Fitting a nanobody to a BlaI/MecI/CopY family regulator

Greasy side chains, charged groups and exposed backbone lie close together at this site, so a binder has to cover the first while finding partners for the others. The target is a BlaI/MecI/CopY family transcriptional regulator from Bacteroidota, possibly just one domain of it.

Target sequence: MKPTESELEILQVLWANGPSTVRQVNEQLSQAKEVGYTTTLKLMQIMHEKGLLSRTEEGRYHIYQALIGEAETQQHLLDRFVDTAFRGSAMKLVMQALGNSKATPQELAALQRLIDNLNPENN

Starting nanobody: QVQLVESGGGLVQAGGSLRLSCAASERTSSRYSMGWFRQAPGKEREFVAAISSSGRYTDYADSVKGRFTISRDNNKNTISLQMNSLKPEDTAVYYCAARSYYGAVTSTDLAEHWGQGTQVTVSS

Predicted structure:
Amino acid sequence: MKPTESELEILQVLWANGPSTVRQVNEQLSQAKEVGYTTTLKLMQIMHEKGLLSRTEEGRYHIYQALIGEAETQQHLLDRFVDTAFRGSAMKLVMQALGNSKATPQELAALQRLIDNLNPENN
Amino acid sequence: QVQLVESGGGLVQAGGSLRLSCAASERTSSRYSMGWFRQAPGKEREFVAAISSSGRYTDYADSVKGRFTISRDNNKNTISLQMNSLKPEDTAVYYCAARSYYGAVTSTDLAEHWGQGTQVTVSS
Repeated sequence: MKPTESELEILQVLWANGPSTVRQVNEQLSQAKEVGYTTTLKLMQIMHEKGLLSRTEEGRYHIYQALIGEAETQQHLLDRFVDTAFRGSAMKLVMQALGNSKATPQELAALQRLIDNLNPENN
Repeated sequence: QVQLVESGGGLVQAGGSLRLSCAASERTSSRYSMGWFRQAPGKEREFVAAISSSGRYTDYADSVKGRFTISRDNNKNTISLQMNSLKPEDTAVYYCAARSYYGAVTSTDLAEHWGQGTQVTVSS
């Protein structure tokens, strides 16, 4: 079973910052949108029960850490998204993302180099 | 279907060490979180340790932290549990478990596959 969108947001904080308390995660999430402390607490407790997070007691509070890897999670989510939304076509996903993305010049140059490496006429 | 076979159990004196191994019938790297559980007589099966499908993330029951170490060998398709500073309370049948997809196998409800178990007895 894949993480929900809210669970993935929590995982992204933990992958970026390392082991964290509920308050630390909630404070980071609150920078982007309104989210209550109690909501974050409840989700992290559920994620612990689901095996997505470990929990260790440190003094009077718990420290949470991700138990699944960022790269593996991203790959599985991508594979599922491609299968369901683009009927297994990774190229359709790439084309849709490029058409709707506000990519930086550096990102576009990196993508162009990748494309050039796949095209023998540009080698 | 993955099959799991534990080995390495036995009798050891308190303070001693023992290393358990669990062999899987098919490749488990990147496909399964694996872990160890134990069941003492008259008690429910309890979580001991888990390792992620990549091998990079581990979790331990509080009662074994600092004494037990879970590891996996992707080349041999096995996981191991190094048990140091053993106590009589560690006496139990130890089970290997596996879970596919996201998440670590940190509770019995999450486990999808079980081994047959190996007896560990720690004498005082």

Numbering runs sequentially along each chain, without an antibody scheme. All structures and outcomes here are computed predictions, untested by experiment. Each candidate is built from the best design so far and compared with it, and its replacements are kept only if it comes out ahead.

1. If S30Y, R99Y and Y102I were made, would binding suffer? The binder's Ser30, in CDR1, grazes target His76. In CDR3, Arg99 hydrogen bonds to the backbone of target Lys50, while Tyr102 lies against target Met1 to Pro3, Thr73, His76 and Leu77, bonding to Leu77's backbone. Yes, predicted binding suffers badly, and no reliable pose emerges. Isoleucine lacks tyrosine's reach and hydroxyl, but any of the three replacements could be responsible.

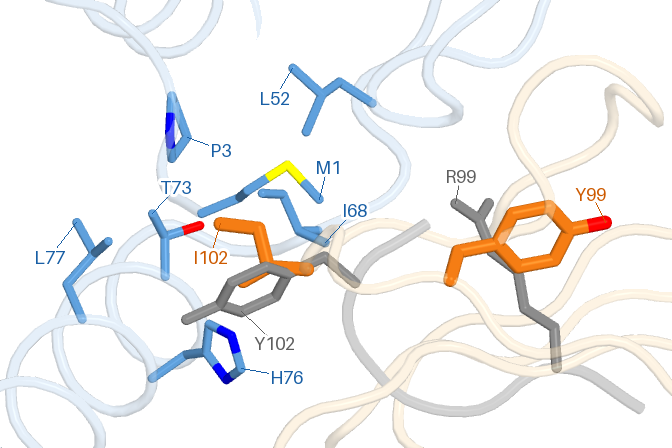
Y102I and R99Y near target Pro3, Thr73 and His76, with old side chains gray, new ones orange and target residues blue. Here and below, any dashes link polar atoms that lie close in one sampled model; the discussion ignores those that don't recur across predictions.

2. Is the G103N candidate a poorer binder than the best design so far? Gly103, in CDR3, brushes target Lys50, Gly51, Leu52 and Ile68. Yes, it is predicted to be far poorer, with no dependable placement. There may be no room for a side chain, or the loop may need glycine's unusual backbone freedom.

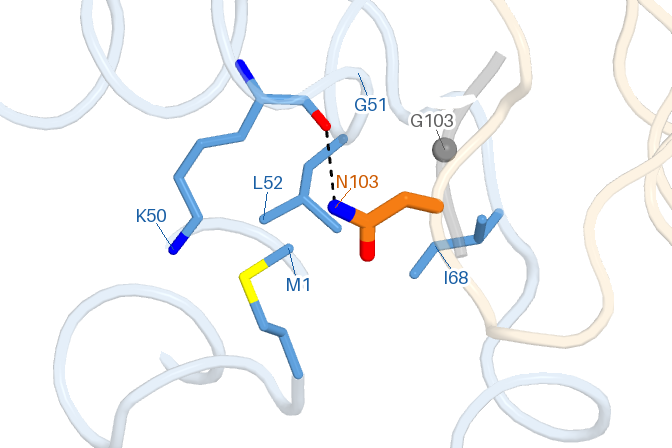
G103N beside target Lys50, Gly51, Leu52 and Ile68.

3. Is a candidate with R56Y and R99Y a weaker or stronger partner? Arg56, in CDR2, has no lasting target contact, while Arg99 bonds to target Lys50's backbone. Much weaker, the prediction says, and its position is uncertain. Losing that bond is a plausible cause, though the pair also removes two positive charges.

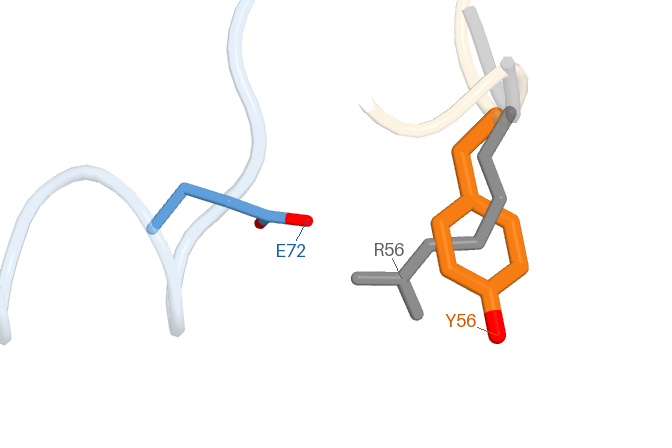
R56Y near target Glu72, overlaid on the earlier pose.

4. Would D59L, R99Y and L110Y together hurt binding? Asp59, in CDR2, rests on target Leu67, while Arg99 and its CDR3 partner Leu110 both meet target Lys50. Yes, computed binding falls sharply, leaving no trustworthy pose. Two aromatic rings may fit poorly around Lys50, although D59L cannot be judged separately.

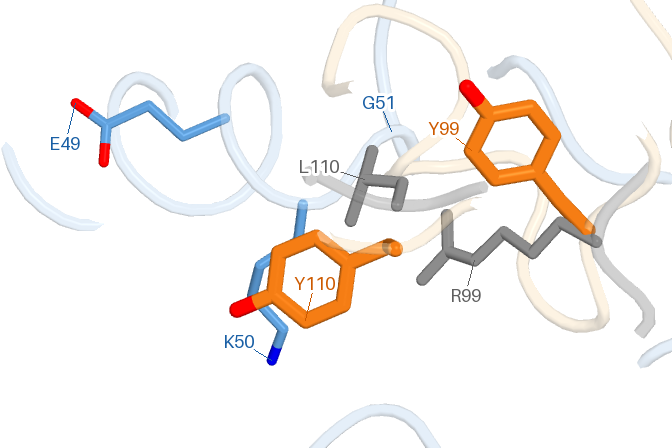
L110Y and R99Y by target Glu49, Lys50 and Gly51, overlaid on the earlier pose.

5. Do R99I and Y102S make a poorer binder? They replace the arginine that bonds to target Lys50 and the tyrosine spanning target Pro3 and His76. Yes, a far poorer one is predicted, without a settled pose. Isoleucine's side chain cannot hydrogen bond and serine covers much less surface than tyrosine, so either could be costly.

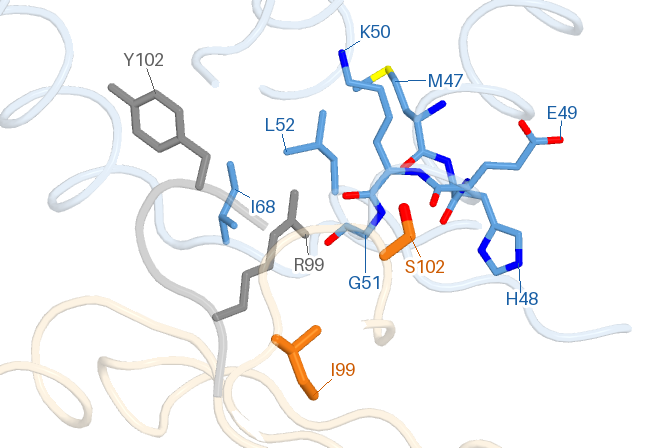
Y102S and R99I near target Lys50, Leu52 and Ile68, overlaid on the earlier pose.

6. Is the Y57A candidate a weaker or stronger partner? Tyr57, in CDR2, lies across the target loop of Leu67, Ile68 and Gly69. Weaker, by prediction, and it cannot be placed with confidence. This lone replacement suggests that the ring supplies useful packing which a methyl group cannot match.

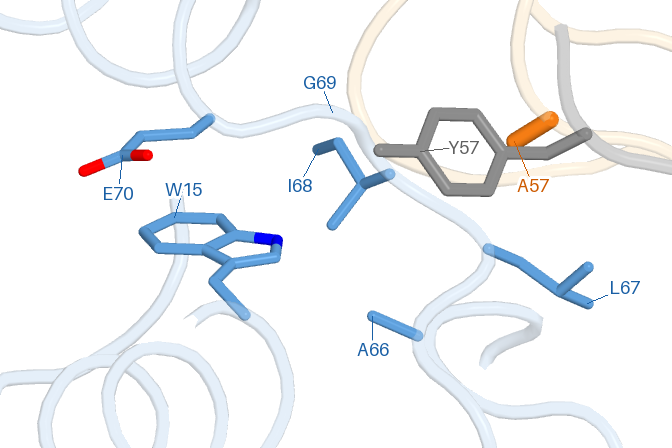
Y57A beside target Leu67, Ile68 and Gly69.

7. If S52V, R99Y and Y102L were made, would binding suffer? The binder's Ser52, in CDR2, just reaches target Leu67, Arg99 bonds to target Lys50, and Tyr102 covers the patch around target Pro3. Yes, modelled binding drops steeply and the pose is unresolved. Leucine keeps some greasy bulk at 102 but lacks the ring and hydroxyl, a possible cost entangled with the other two replacements.

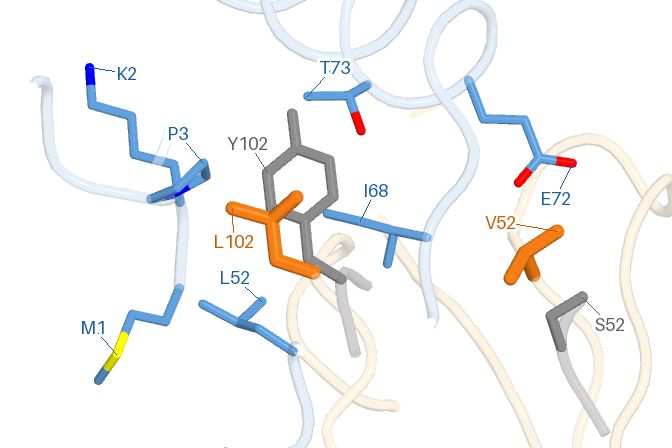
Y102L and S52V near target Pro3, Ile68 and Glu72.

8. Do S52N, S54D and A104S make a poorer binder? In CDR2, Ser52 and Ser54 skim target Leu67 and Glu72, respectively. Ala104, in CDR3, touches target Leu67 and bonds backbone to backbone with target Gly51. No, the candidate is predicted to bind better and becomes the best design so far. Asn52 hydrogen bonds to Glu72, and Ser104 keeps alanine's contacts while adding a bond to Leu67's backbone. The binder's Tyr57 and Thr106 also gain packing on target Ala66 and Gly51, respectively. These gains may outweigh putting negative Asp54 near Glu72, but no replacement earns individual credit.

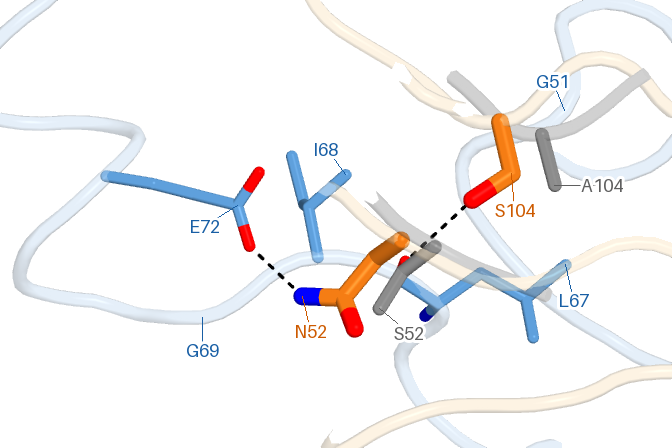
A104S and S52N with target Gly51, Leu67 and Glu72.

9. Do R31D and Y57T give a weaker or stronger partner? Arg31, in CDR1, forms a salt bridge with target Asp79, and Tyr57 covers target Ala66 to Gly69. Far weaker, according to the prediction, with no credible pose. Aspartate could turn attraction into repulsion, while threonine, like alanine earlier, is probably too small to substitute for the ring.

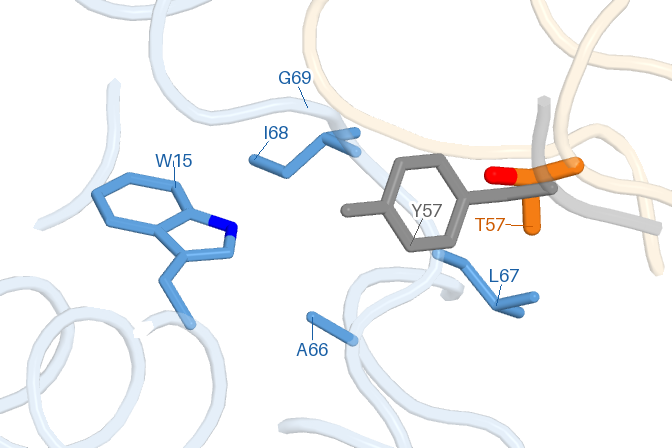
Y57T beside target Ala66, Leu67, Ile68 and Gly69.

10. Would Y57F, S104A and S107G cost any binding? Tyr57 rests on target Ala66 to Gly69, Ser104 bonds to target Gly51 and Leu67, and Ser107, in CDR3, grazes target Glu49. No, predicted binding holds about steady, so these replacements are not kept. Phe57 still covers Leu67 to Gly69 and Ala104 retains the Gly51 bond. The Leu67 bond goes, as do the Ala66 and Glu49 contacts and binder Thr106's packing. The ring at 57 seems to matter more than its hydroxyl.

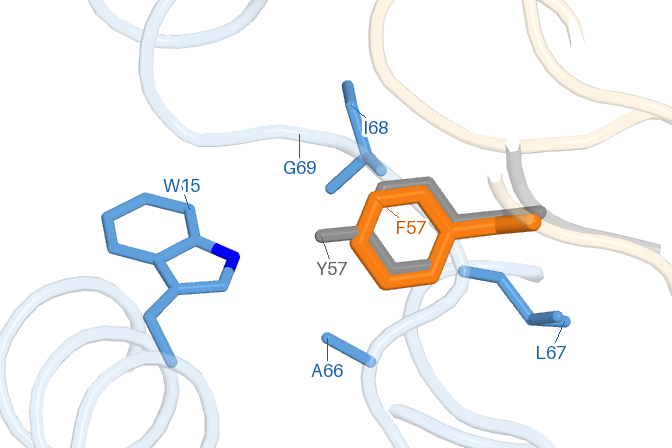
Y57F against target Leu67, Ile68 and Gly69.

11. Is a candidate with R99Y, Y101D and Y102M a poorer binder? In CDR3, Arg99 and Tyr101 bond to the backbones of target Lys50 and Met1, respectively, and Tyr102 now touches target Lys2, Pro3, Leu52 and Ile68. Yes, it is computed to be much poorer, with no secure placement. Flexible methionine and charged aspartate may suit this partly greasy patch badly, but Arg99 is lost too.

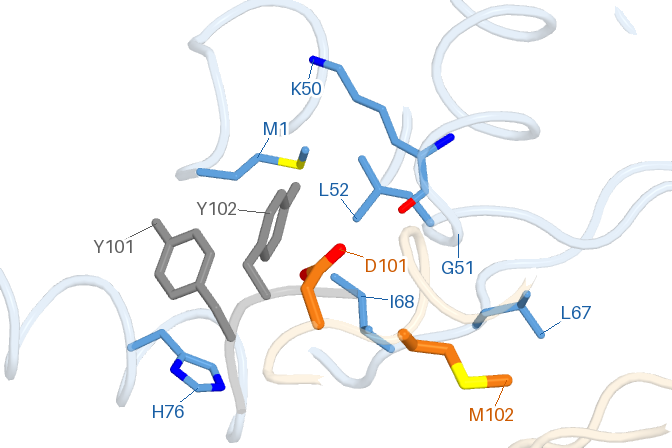
Y102M and Y101D near target Met1, Leu52 and Ile68, overlaid on the earlier pose.

12. Do Y101I and S107G make a weaker or stronger partner? Tyr101 bonds to target Met1's backbone, and Ser107 lightly touches target Glu49. Stronger, the prediction indicates, and both replacements are carried forward. Ile101 packs against target His76, Gly107 makes no stable contact, and binder Thr106 leaves target Gly51. A compact nonpolar side chain may fit well at 101, though Y101I is not tested alone.

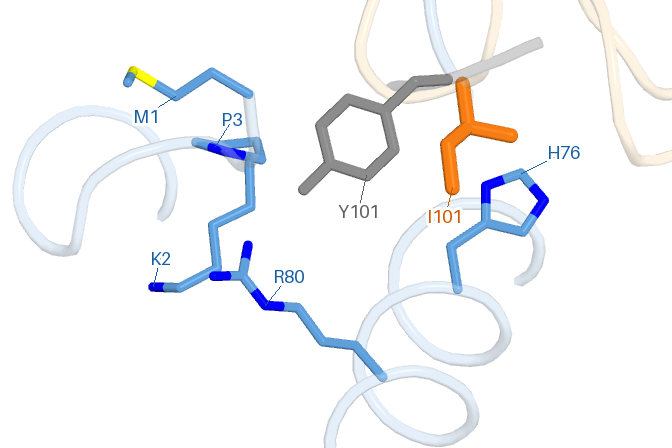
Y101I near target Met1, Pro3 and His76.

13. If D54K were made, would binding suffer? The binder's Asp54 sits close to target Glu72, another negative charge. Yes, binding is predicted to suffer. Lysine looks like the natural partner for glutamate, yet Lys54 finds no steady contact. The contacts do not explain the loss, and a nearby opposite charge evidently does not guarantee a salt bridge.

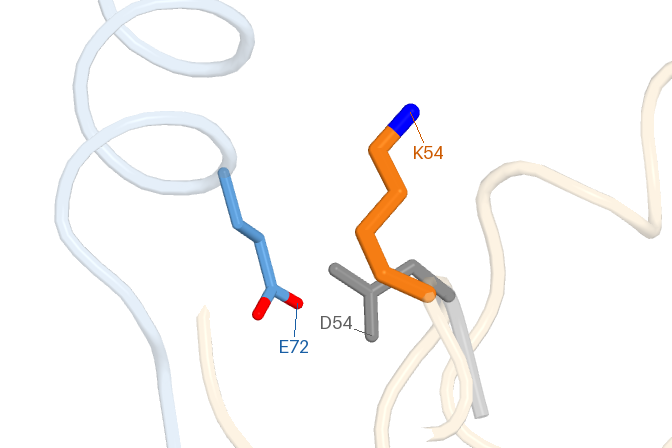
D54K near target Glu72.

14. Do S53Q, Y102L and L110F make a poorer binder? Ser53, in CDR2, hydrogen bonds to target Glu72, and Leu110 leans on target Lys50. Tyr102 touches target Met1 to Pro3, His76 and Leu77, bonding to His76's backbone. Yes, the modelled binding is far poorer and the pose unreliable. Glutamine may overshoot Glu72, phenylalanine may crowd Lys50, and leucine's side chain offers no hydrogen bond, but these effects cannot be separated.

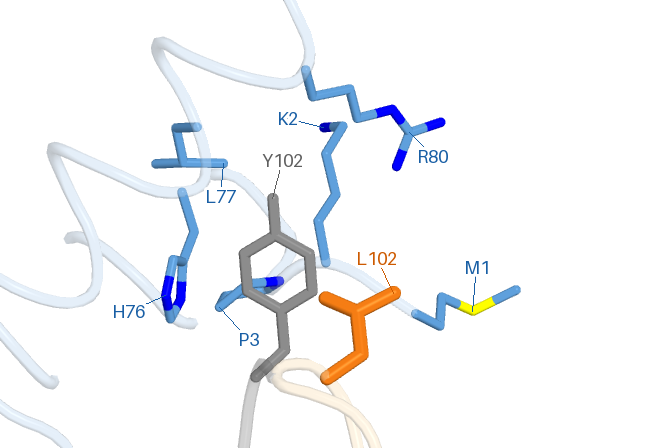
Y102L near target Pro3, His76 and Leu77, overlaid on the earlier pose.

15. Is the E112D candidate a weaker or stronger partner? Glu112, in CDR3, has no persistent contact with the target. Stronger, as computed, and it becomes the best design so far. Asp112 has no such contact either, but binder Arg31 regains its salt bridge with target Asp79. Shortening the acid may adjust the loops, an indirect effect that the contacts cannot confirm.

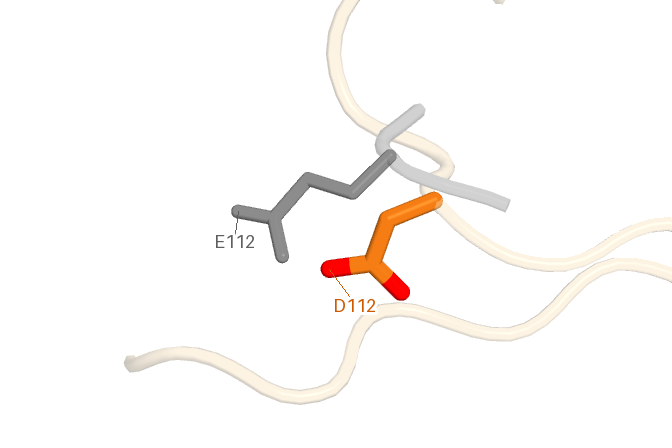
E112D, with no target residue close enough to draw.

16. Would R99A and S104A together harm binding? Arg99 bonds to target Lys50's backbone, while Ser104 bonds to target Gly51 and touches Leu67. Yes, expected binding falls a long way, with no convincing pose. Alanine at 104 is tolerated in earlier designs, so suspicion falls mainly on the loss of arginine.

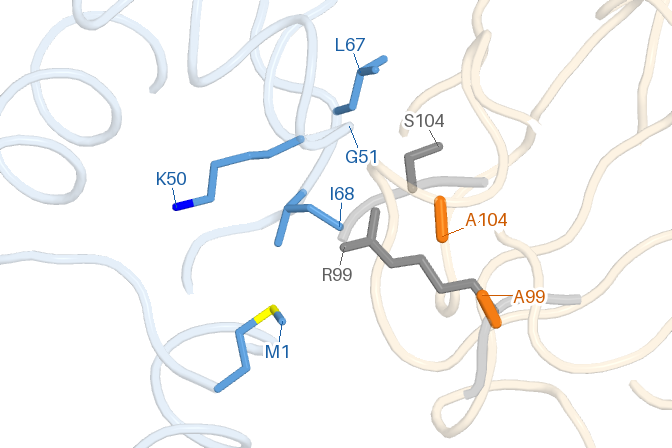
S104A and R99A near target Lys50, Gly51 and Leu67, overlaid on the earlier pose.

17. Is a candidate with S53H and T58F a poorer binder? In CDR2, Ser53 bonds to target Glu72 and Thr58 just brushes target Leu67. Yes, it is predicted to be much poorer and has no well-defined placement. Two rings in place of small hydroxyl-bearing side chains may crowd the loop or break the Glu72 bond.

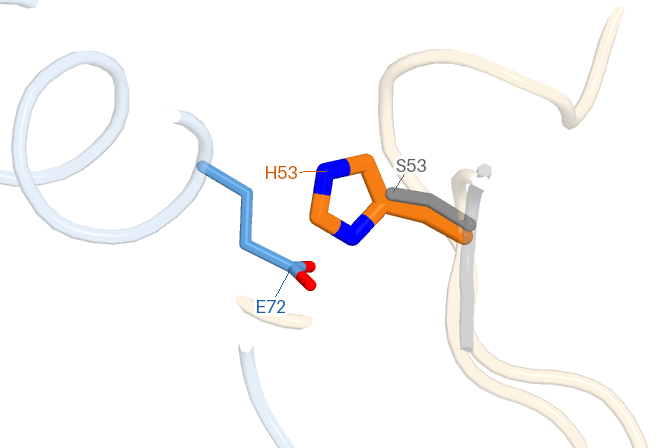
S53H near target Glu72, overlaid on the earlier pose.

The overall best is candidate 15, carrying S52N, S54D, Y101I, A104S, S107G and E112D. It is predicted to bind far better than the starting nanobody, although confidence in its interface is only moderate.

Final sequence: QVQLVESGGGLVQAGGSLRLSCAASERTSSRYSMGWFRQAPGKEREFVAAINSDGRYTDYADSVKGRFTISRDNNKNTISLQMNSLKPEDTAVYYCAARSIYGSVTGTDLADHWGQGTQVTVSS

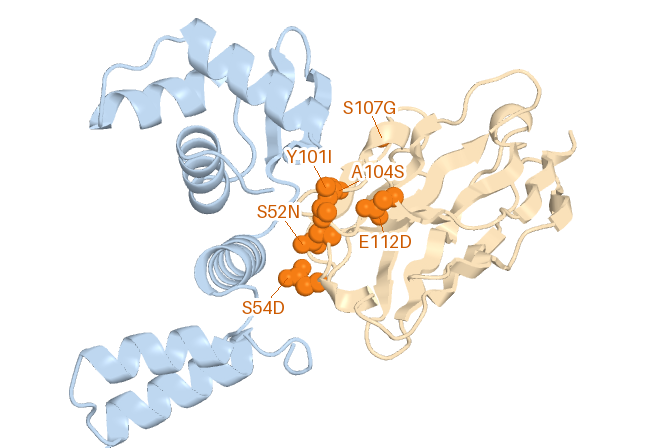
The final complex, with the target pale blue, the binder pale orange and side chains that differ from the start as orange spheres.

So what does this target want? In CDR3, the predictions favor Arg99 bonding to target Lys50's backbone, Leu110 packed on that lysine, and Tyr102 spread over target Pro3, Leu52, Ile68, Thr73 and His76, with a hydrogen bond to Thr73. Every candidate replacing Arg99 or Tyr102 fares far worse, though neither is changed alone. Beside them, the favored loop has nonpolar Ile101, finally resting on target Met1, glycine at 103, and a small serine or alanine at 104 whose backbone pairs with target Gly51. Away from the interface, aspartate is preferred to glutamate at 112.

In CDR2, the predictions favor an aromatic ring at 57 over target Leu67 to Gly69, and compact hydrogen bond donors, Asn52 and Ser53, facing target Glu72. Support comes from binder Asp59 on target Ser54 and Leu67, framework Lys65 bonding to target Thr56, and Arg31 pairing with target Asp79. The clearest things to avoid, each tested alone, are shrinking Tyr57 to alanine, putting asparagine at 103, and swapping Asp54 for lysine on the strength of charge alone.